# Designing a minibinder against a halobacterial DUF222 protein

The target is a DUF222 domain-containing protein from Halobacteria, and the sequence used may be a single domain of it.

Target sequence: MTVDTGEAPITGAVVERVAQGVDPTPSAIADALLALNAELIGRHGELERRAVHVTVDGTRAYRVGRDEWAALLDDFDFDESTAAALRLAHTEQARLLFATAVGADDRFTSDEAGVVVGIDTAEQF

Starting minibinder, 73 residues: SAWDELTKTQRQILMALLRNLKKKVEETPVEELDELFERFKRFLKKRGWDAPGMMIIYREYFRRLKEEKKAQQ

Predicted complex (target, then binder):
Amino acid sequence: MTVDTGEAPITGAVVERVAQGVDPTPSAIADALLALNAELIGRHGELERRAVHVTVDGTRAYRVGRDEWAALLDDFDFDESTAAALRLAHTEQARLLFATAVGADDRFTSDEAGVVVGIDTAEQF
Amino acid sequence: SAWDELTKTQRQILMALLRNLKKKVEETPVEELDELFERFKRFLKKRGWDAPGMMIIYREYFRRLKEEKKAQQ
């Protein structure tokens, strides 16, 4: 039983695992992921220029600093627990992609987080 | 209003996409804006982000952005 994350490039399995450690339900996290995904589509070009990244099967993962991560949410009114859930979901998914990519350095420092974007979707816009 | 009929998630998606549209308009020459908006509509349809209430708002916002950019010429 996994939650449907729709067009967001975060699997239901990741969402379910993250939900175990936070207050928001899996469904609430999935909804927030969809909203954040809509924002990230417009930020893809900036991230590509500034952040270490890998691409696996049309999904792009970026490794960014904690402050840069937090700035992605500036225009949203997510509460603290939802923001944490989003960061954890994106970071776990990004770690999986970095670990999969051939030749990539998959180390995240304690001050780093992940951002995951579907590259086919982002480039269509 | 069209806004009032949207769910909270639809409103969040809409606002994010309006921010993205504004960025694209800022970097696109005036004579290419109508084509930009046609591409945007196709993108929205592919993703299911084209609910009638949302489309009303996208079109009005684009109209304003286009008029503002023309006024700068």

The target's site centres on a helix bearing small residues (A35, A38, G42) alongside E39 and I41. It is flanked by an acidic and aromatic loop, D75 to F78, and by the C-terminal T121, Q124 and F125. The binder meets this surface mainly with helices 1 and 2.

All structures and outcomes here are computed, and none is confirmed by experiment. Each mutant is made from and compared with the reference, the best design so far.

## R19Y

Binder R19, on helix 1, forms salt bridges with target E39 and D75. The predicted verdict on R19Y is strongly detrimental. The mutant cannot be placed reliably on the target, plausibly because neutral tyrosine cannot replace the charge pairing.

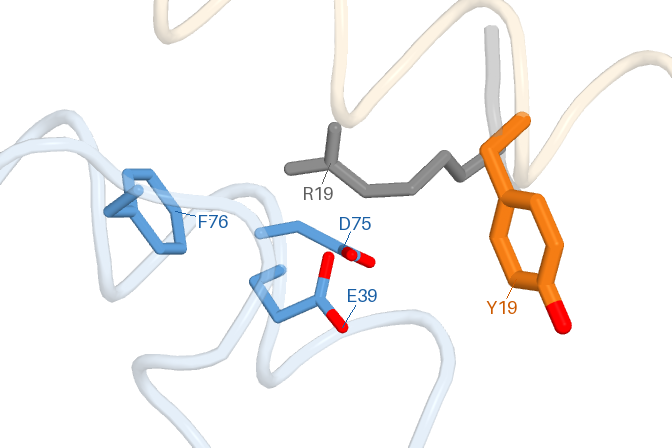
R19Y, with the old side chain in gray, the new one in orange and target E39, D75 and F76 in blue. In every panel, a dashed line is a polar contact in that particular model; the discussion ignores those that don't recur across predictions.

## A16L

Binder A16, on helix 1, rests against target A38 and E39. As for A16L, the binder is predicted to end up binding far worse. No dependable arrangement emerges, which suggests that leucine is too large for the space between the helices.

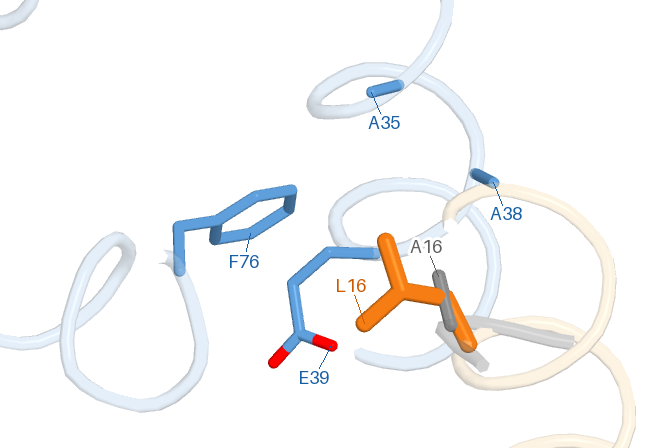
A16L with target A35, A38, E39 and F76.

## N20R

On binder helix 1, N20 hydrogen-bonds to the backbone of target A38 and touches G42 and F125. Under N20R, interaction is expected to be disfavoured. Arginine bonds instead to the backbone of target G42 and F125, while binder F43 loses target T121 and binder R47 loses target E7. The longer side chain may unsettle helix 2.

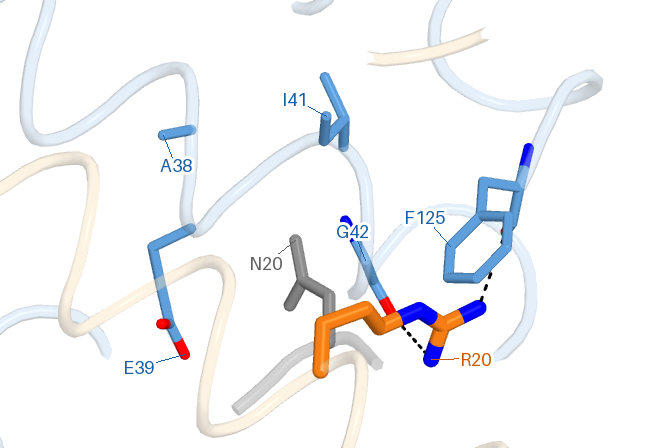
N20R with target A38, E39, I41, G42 and F125.

## K66R

The binder is changed by K66R, at a helix 3 position with no persistent target contact. What follows for predicted binding is no net effect. Arginine also stays off the target, which probably explains the indifference. A new salt bridge between binder R47 and target E7 brings no evident gain, and the change is not kept.

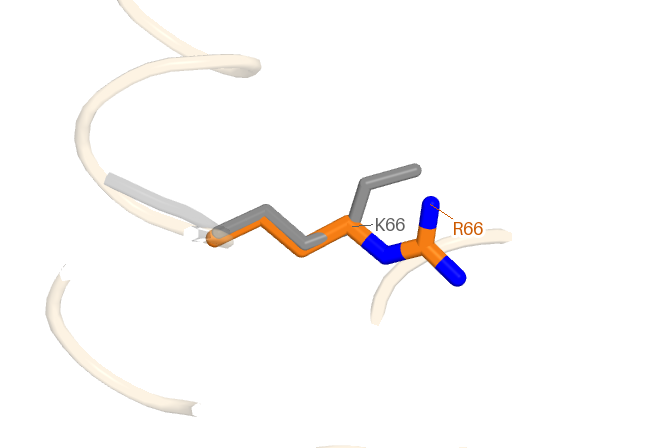
K66R, with no target residue near enough to be drawn.

## A16V

Valine replaces the binder alanine lying against target A38 and E39. The computed verdict is strongly detrimental. The complex has no convincing geometry, so even a modest branched side chain seems too bulky, and valine's low helix propensity may add to the cost.

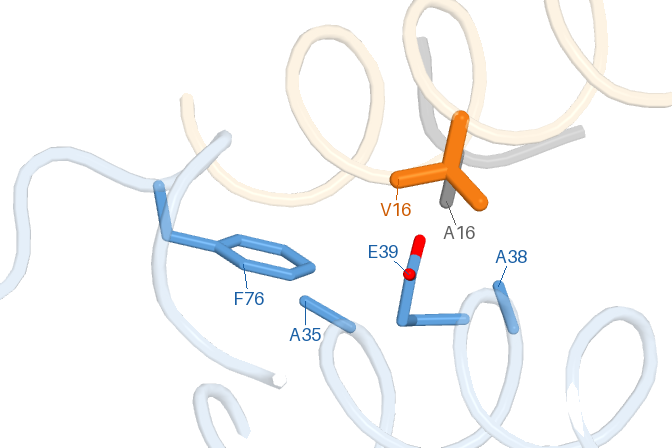
A16V with target A35, A38, E39 and F76.

## Q12D

Binder Q12, on helix 1, touches target A35. With Q12D, the binder ends up binding better in the prediction, and this mutant becomes the reference. Aspartate lies against target F76, and binder K8 gains a salt bridge to target D77. This hold on the loop apparently outweighs both the like charges of binder D12 and target D77 and the loss of binder F43's contact with target T121.

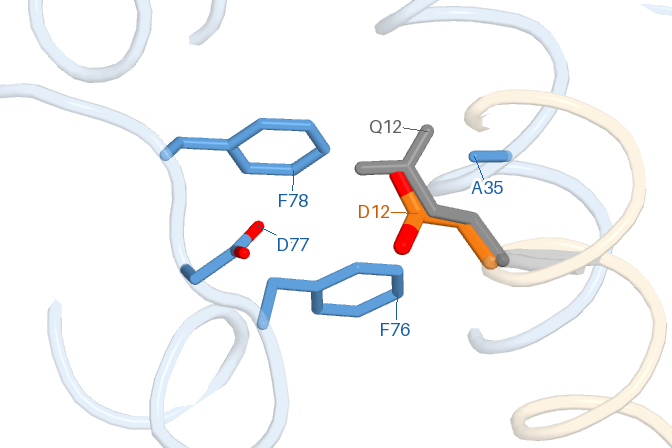
Q12D with target A35, F76, D77 and F78.

## A16I

In the new reference, binder A16 still sits against target A38 and E39. Under A16I, modelled interaction is heavily disfavoured. No reliable placement is found, consistent with the crowding inferred for leucine and valine.

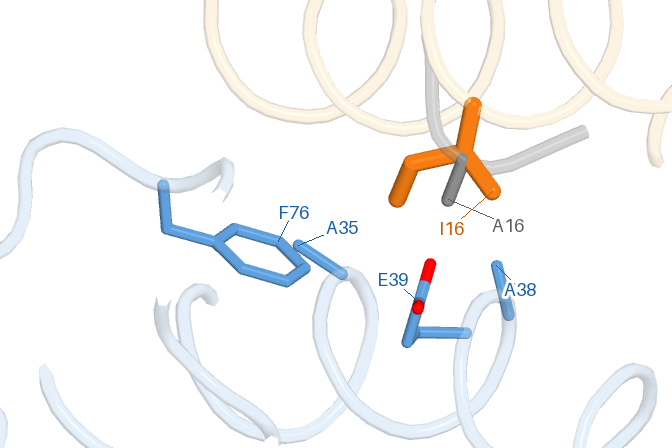
A16I with target A35, A38, E39 and F76.

## A16S

A16S adds only a hydroxyl to the binder side chain facing target A38 and E39. What follows is a large predicted impairment. Serine retains those contacts and hydrogen-bonds to E39, so the contacts do not explain the loss. Burying a polar group or weakening the helix may be responsible.

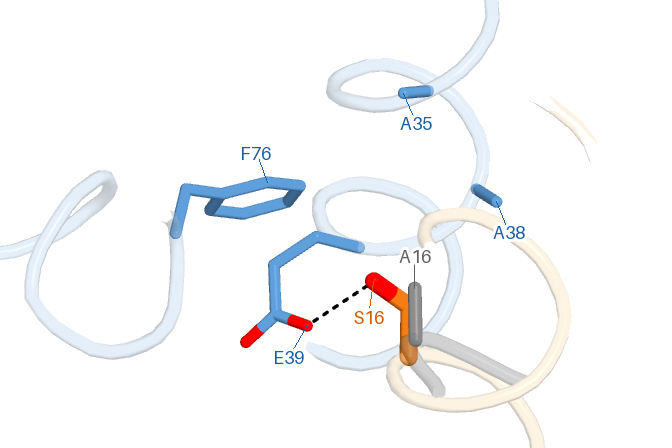
A16S with target A35, A38, E39 and F76.

## N20I

Isoleucine replaces binder N20, which bonds to the backbone of target A38 and touches G42 and F125. The prediction judges this detrimental. Isoleucine meets target I41, G42 and F125, while binder L36 and K46 reach target F125 and Q124, respectively. The extra packing seemingly cannot make up for losing a compact polar side chain.

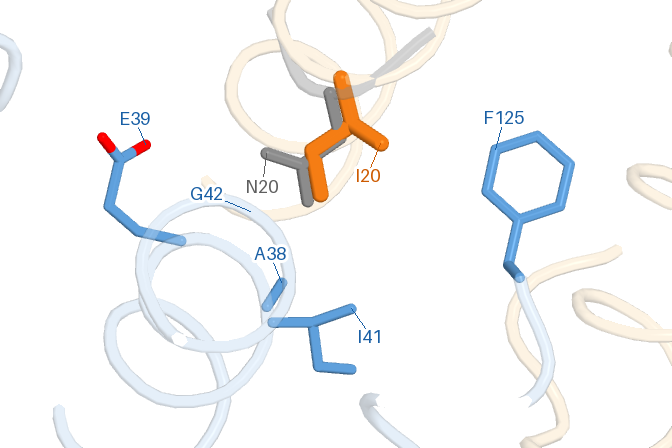
N20I with target A38, E39, I41, G42 and F125.

## D12F

Binder D12 lies against target F76 and near D77. As for D12F, predicted binding ends up far worse. The binder has no well-defined position despite the removal of a charge repulsion, perhaps because the ring is too large to fit beside the loop.

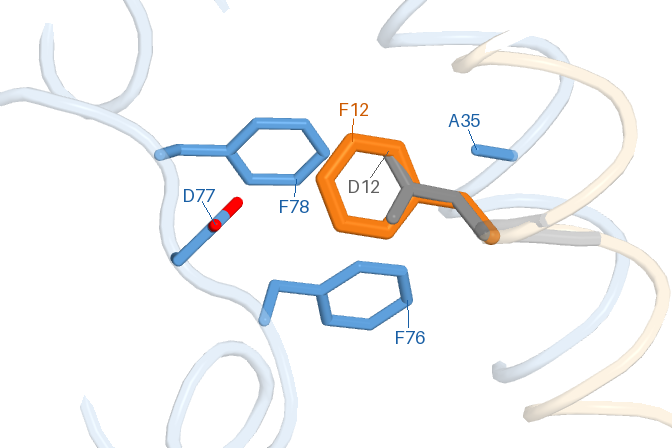
D12F with target A35, F76, D77 and F78.

## F40R

Binder F40, on helix 2, contacts target F125. Under F40R, interaction is predicted to be favoured, and the change joins Q12D in the reference.

Arginine maintains the contact while its neighbours rearrange. Binder L17 moves from target A38 to F125, and binder I13 and F43 pick up target A38 and T121, respectively. Binder N20 loses its backbone hydrogen bond, and binder K24 leaves target F125. The gain may reflect this repacking or the added positive charge near an acidic target, although no salt bridge from the arginine appears.

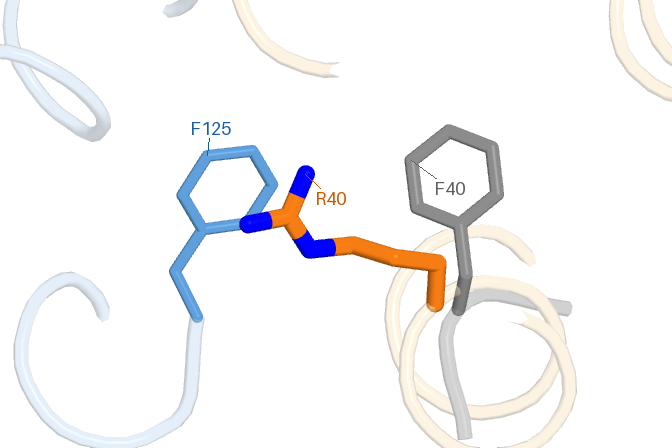
F40R with target F125.

## F43W

F43W enlarges the binder's helix 2 ring that covers target I41, T121, Q124 and F125. No net effect on computed binding follows. Tryptophan holds the same partners and bonds to the T121 backbone, but binder R47 loses its packing there. These effects may cancel, and phenylalanine stays.

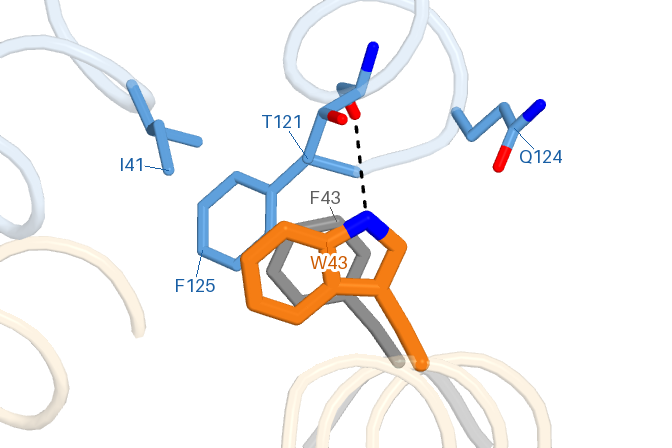
F43W with target I41, T121, Q124 and F125.

## T9N

Binder T9, on helix 1, only grazes target D31. The predicted verdict on T9N is inconsequential. Asparagine settles against D31 and bonds to its backbone, while binder I13 loses target A38. A peripheral hydrogen bond probably gains little over one to water, and the change is not carried forward.

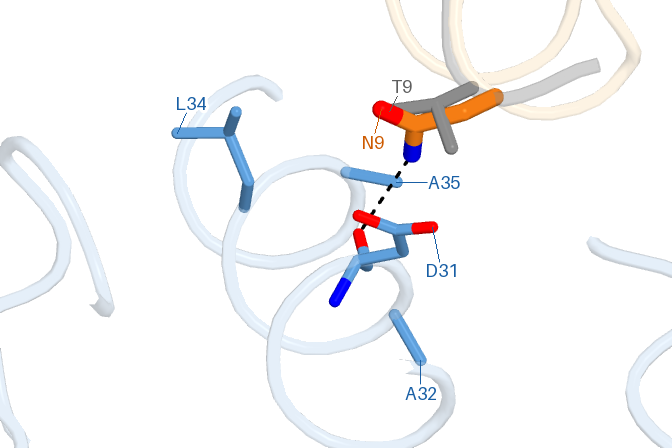
T9N with target D31, A32, L34 and A35.

## I13Y

On binder helix 1, I13 nestles against target A35 and A38. With I13Y, the binder is expected to bind far worse. Tyrosine contacts target L34 and A38, and the binder's loop residue W49 shifts from target A38 to L34. The large ring likely disrupts a close fit over the alanines.

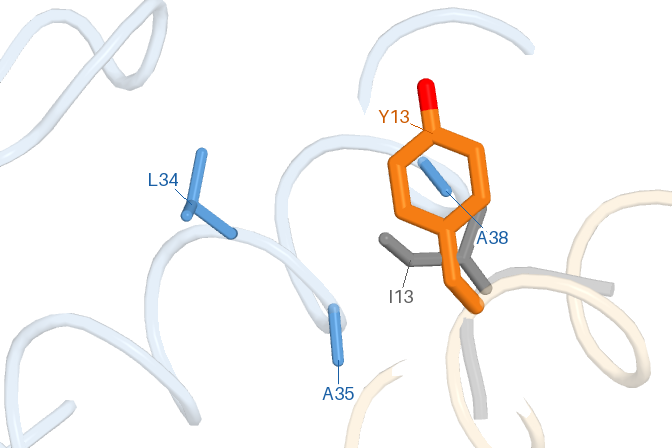
I13Y with target L34, A35 and A38.

## R19N

Binder R19 still pairs with target E39 and D75. Under R19N, predicted interaction is strongly disfavoured. Asparagine merely brushes D75, and the salt bridges vanish. Together with R19Y, this points to a need for positive charge with long reach.

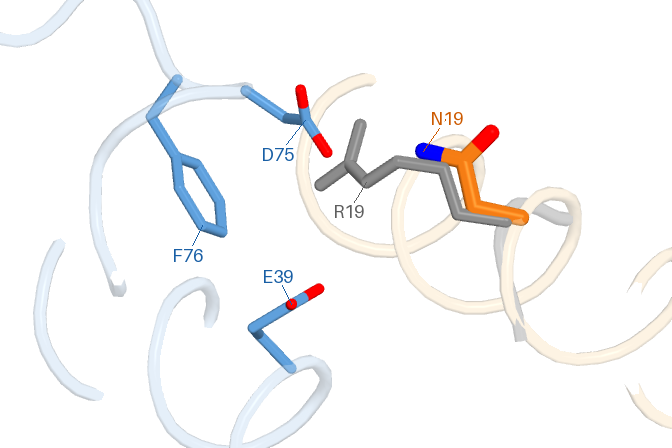
R19N with target E39, D75 and F76.

## N20I in the presence of F40R

The binder is again changed by N20I, now that N20 touches only target F125. A large impairment follows in the prediction. Isoleucine keeps F125 and adds target G42, so contacts alone do not account for it. With no hydrogen bond to the target left to lose, a poorly fitting branched shape is a plausible cause in both backgrounds.

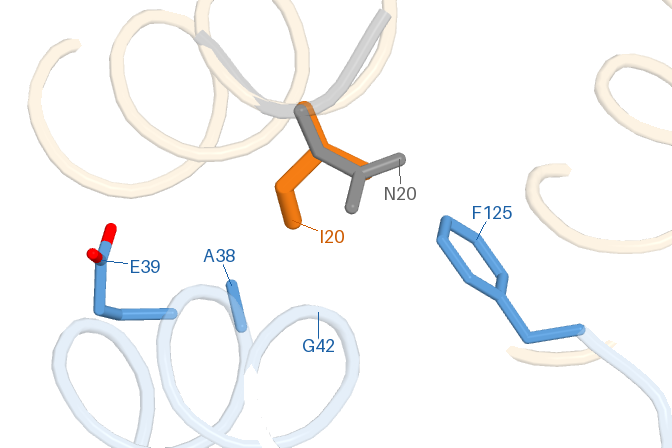
N20I with target A38, E39, G42 and F125.

## A16N

Asparagine replaces binder A16 opposite target A38 and E39. The modelled verdict is strongly detrimental. No trustworthy complex forms, presumably because the amide brings both bulk and polarity into a tight space.

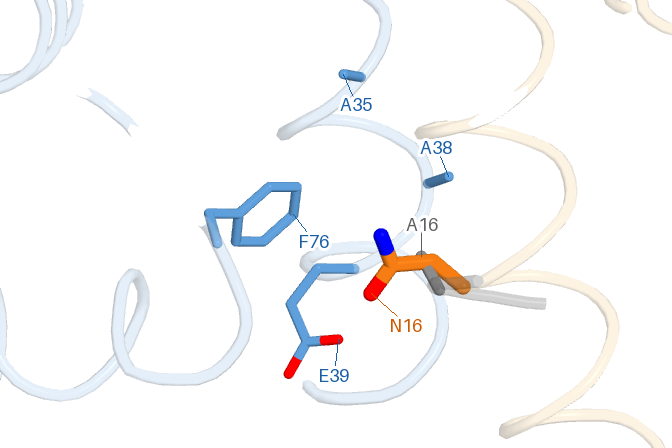
A16N with target A35, A38, E39 and F76.

## The final design

The best design carries Q12D and F40R. It is predicted to bind far better than the start, and its interface is modelled with confidence.

Final sequence: SAWDELTKTQRDILMALLRNLKKKVEETPVEELDELFERRKRFLKKRGWDAPGMMIIYREYFRRLKEEKKAQQ

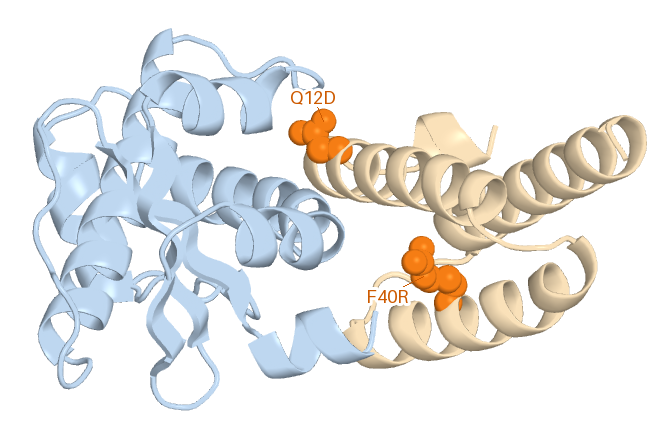
The final complex, with the target in pale blue, the binder in pale orange and the side chains changed by Q12D and F40R as orange spheres.

## What this target wants

At the centre, the predictions favour a close, nonpolar fit to the target helix. Binder position 16 wants alanine against target A38 and E39: leucine, valine, isoleucine, serine and asparagine all fare far worse. Binder I13 suits the target's alanines much better than tyrosine does, and binder N20 is preferred to arginine or isoleucine.

On the acidic side, they favour a long, positive side chain at binder position 19, reaching target E39 and D75. At binder position 12, aspartate is preferred to glutamine and especially to phenylalanine, and it comes with a salt bridge from binder K8 to target D77.

At the target's C terminus, they favour arginine over phenylalanine at binder position 40 and accept either phenylalanine or tryptophan at 43. Binder L17, K46, R47 and W49 also line the modelled interface, but their preferences are untested.

The predictions argue against adding bulk at binder positions 12, 13, 16 and 20 or removing the charge at 19. An extra hydrogen bond is not enough to justify a change, since A16S, F43W and T9N each add one without improving predicted binding.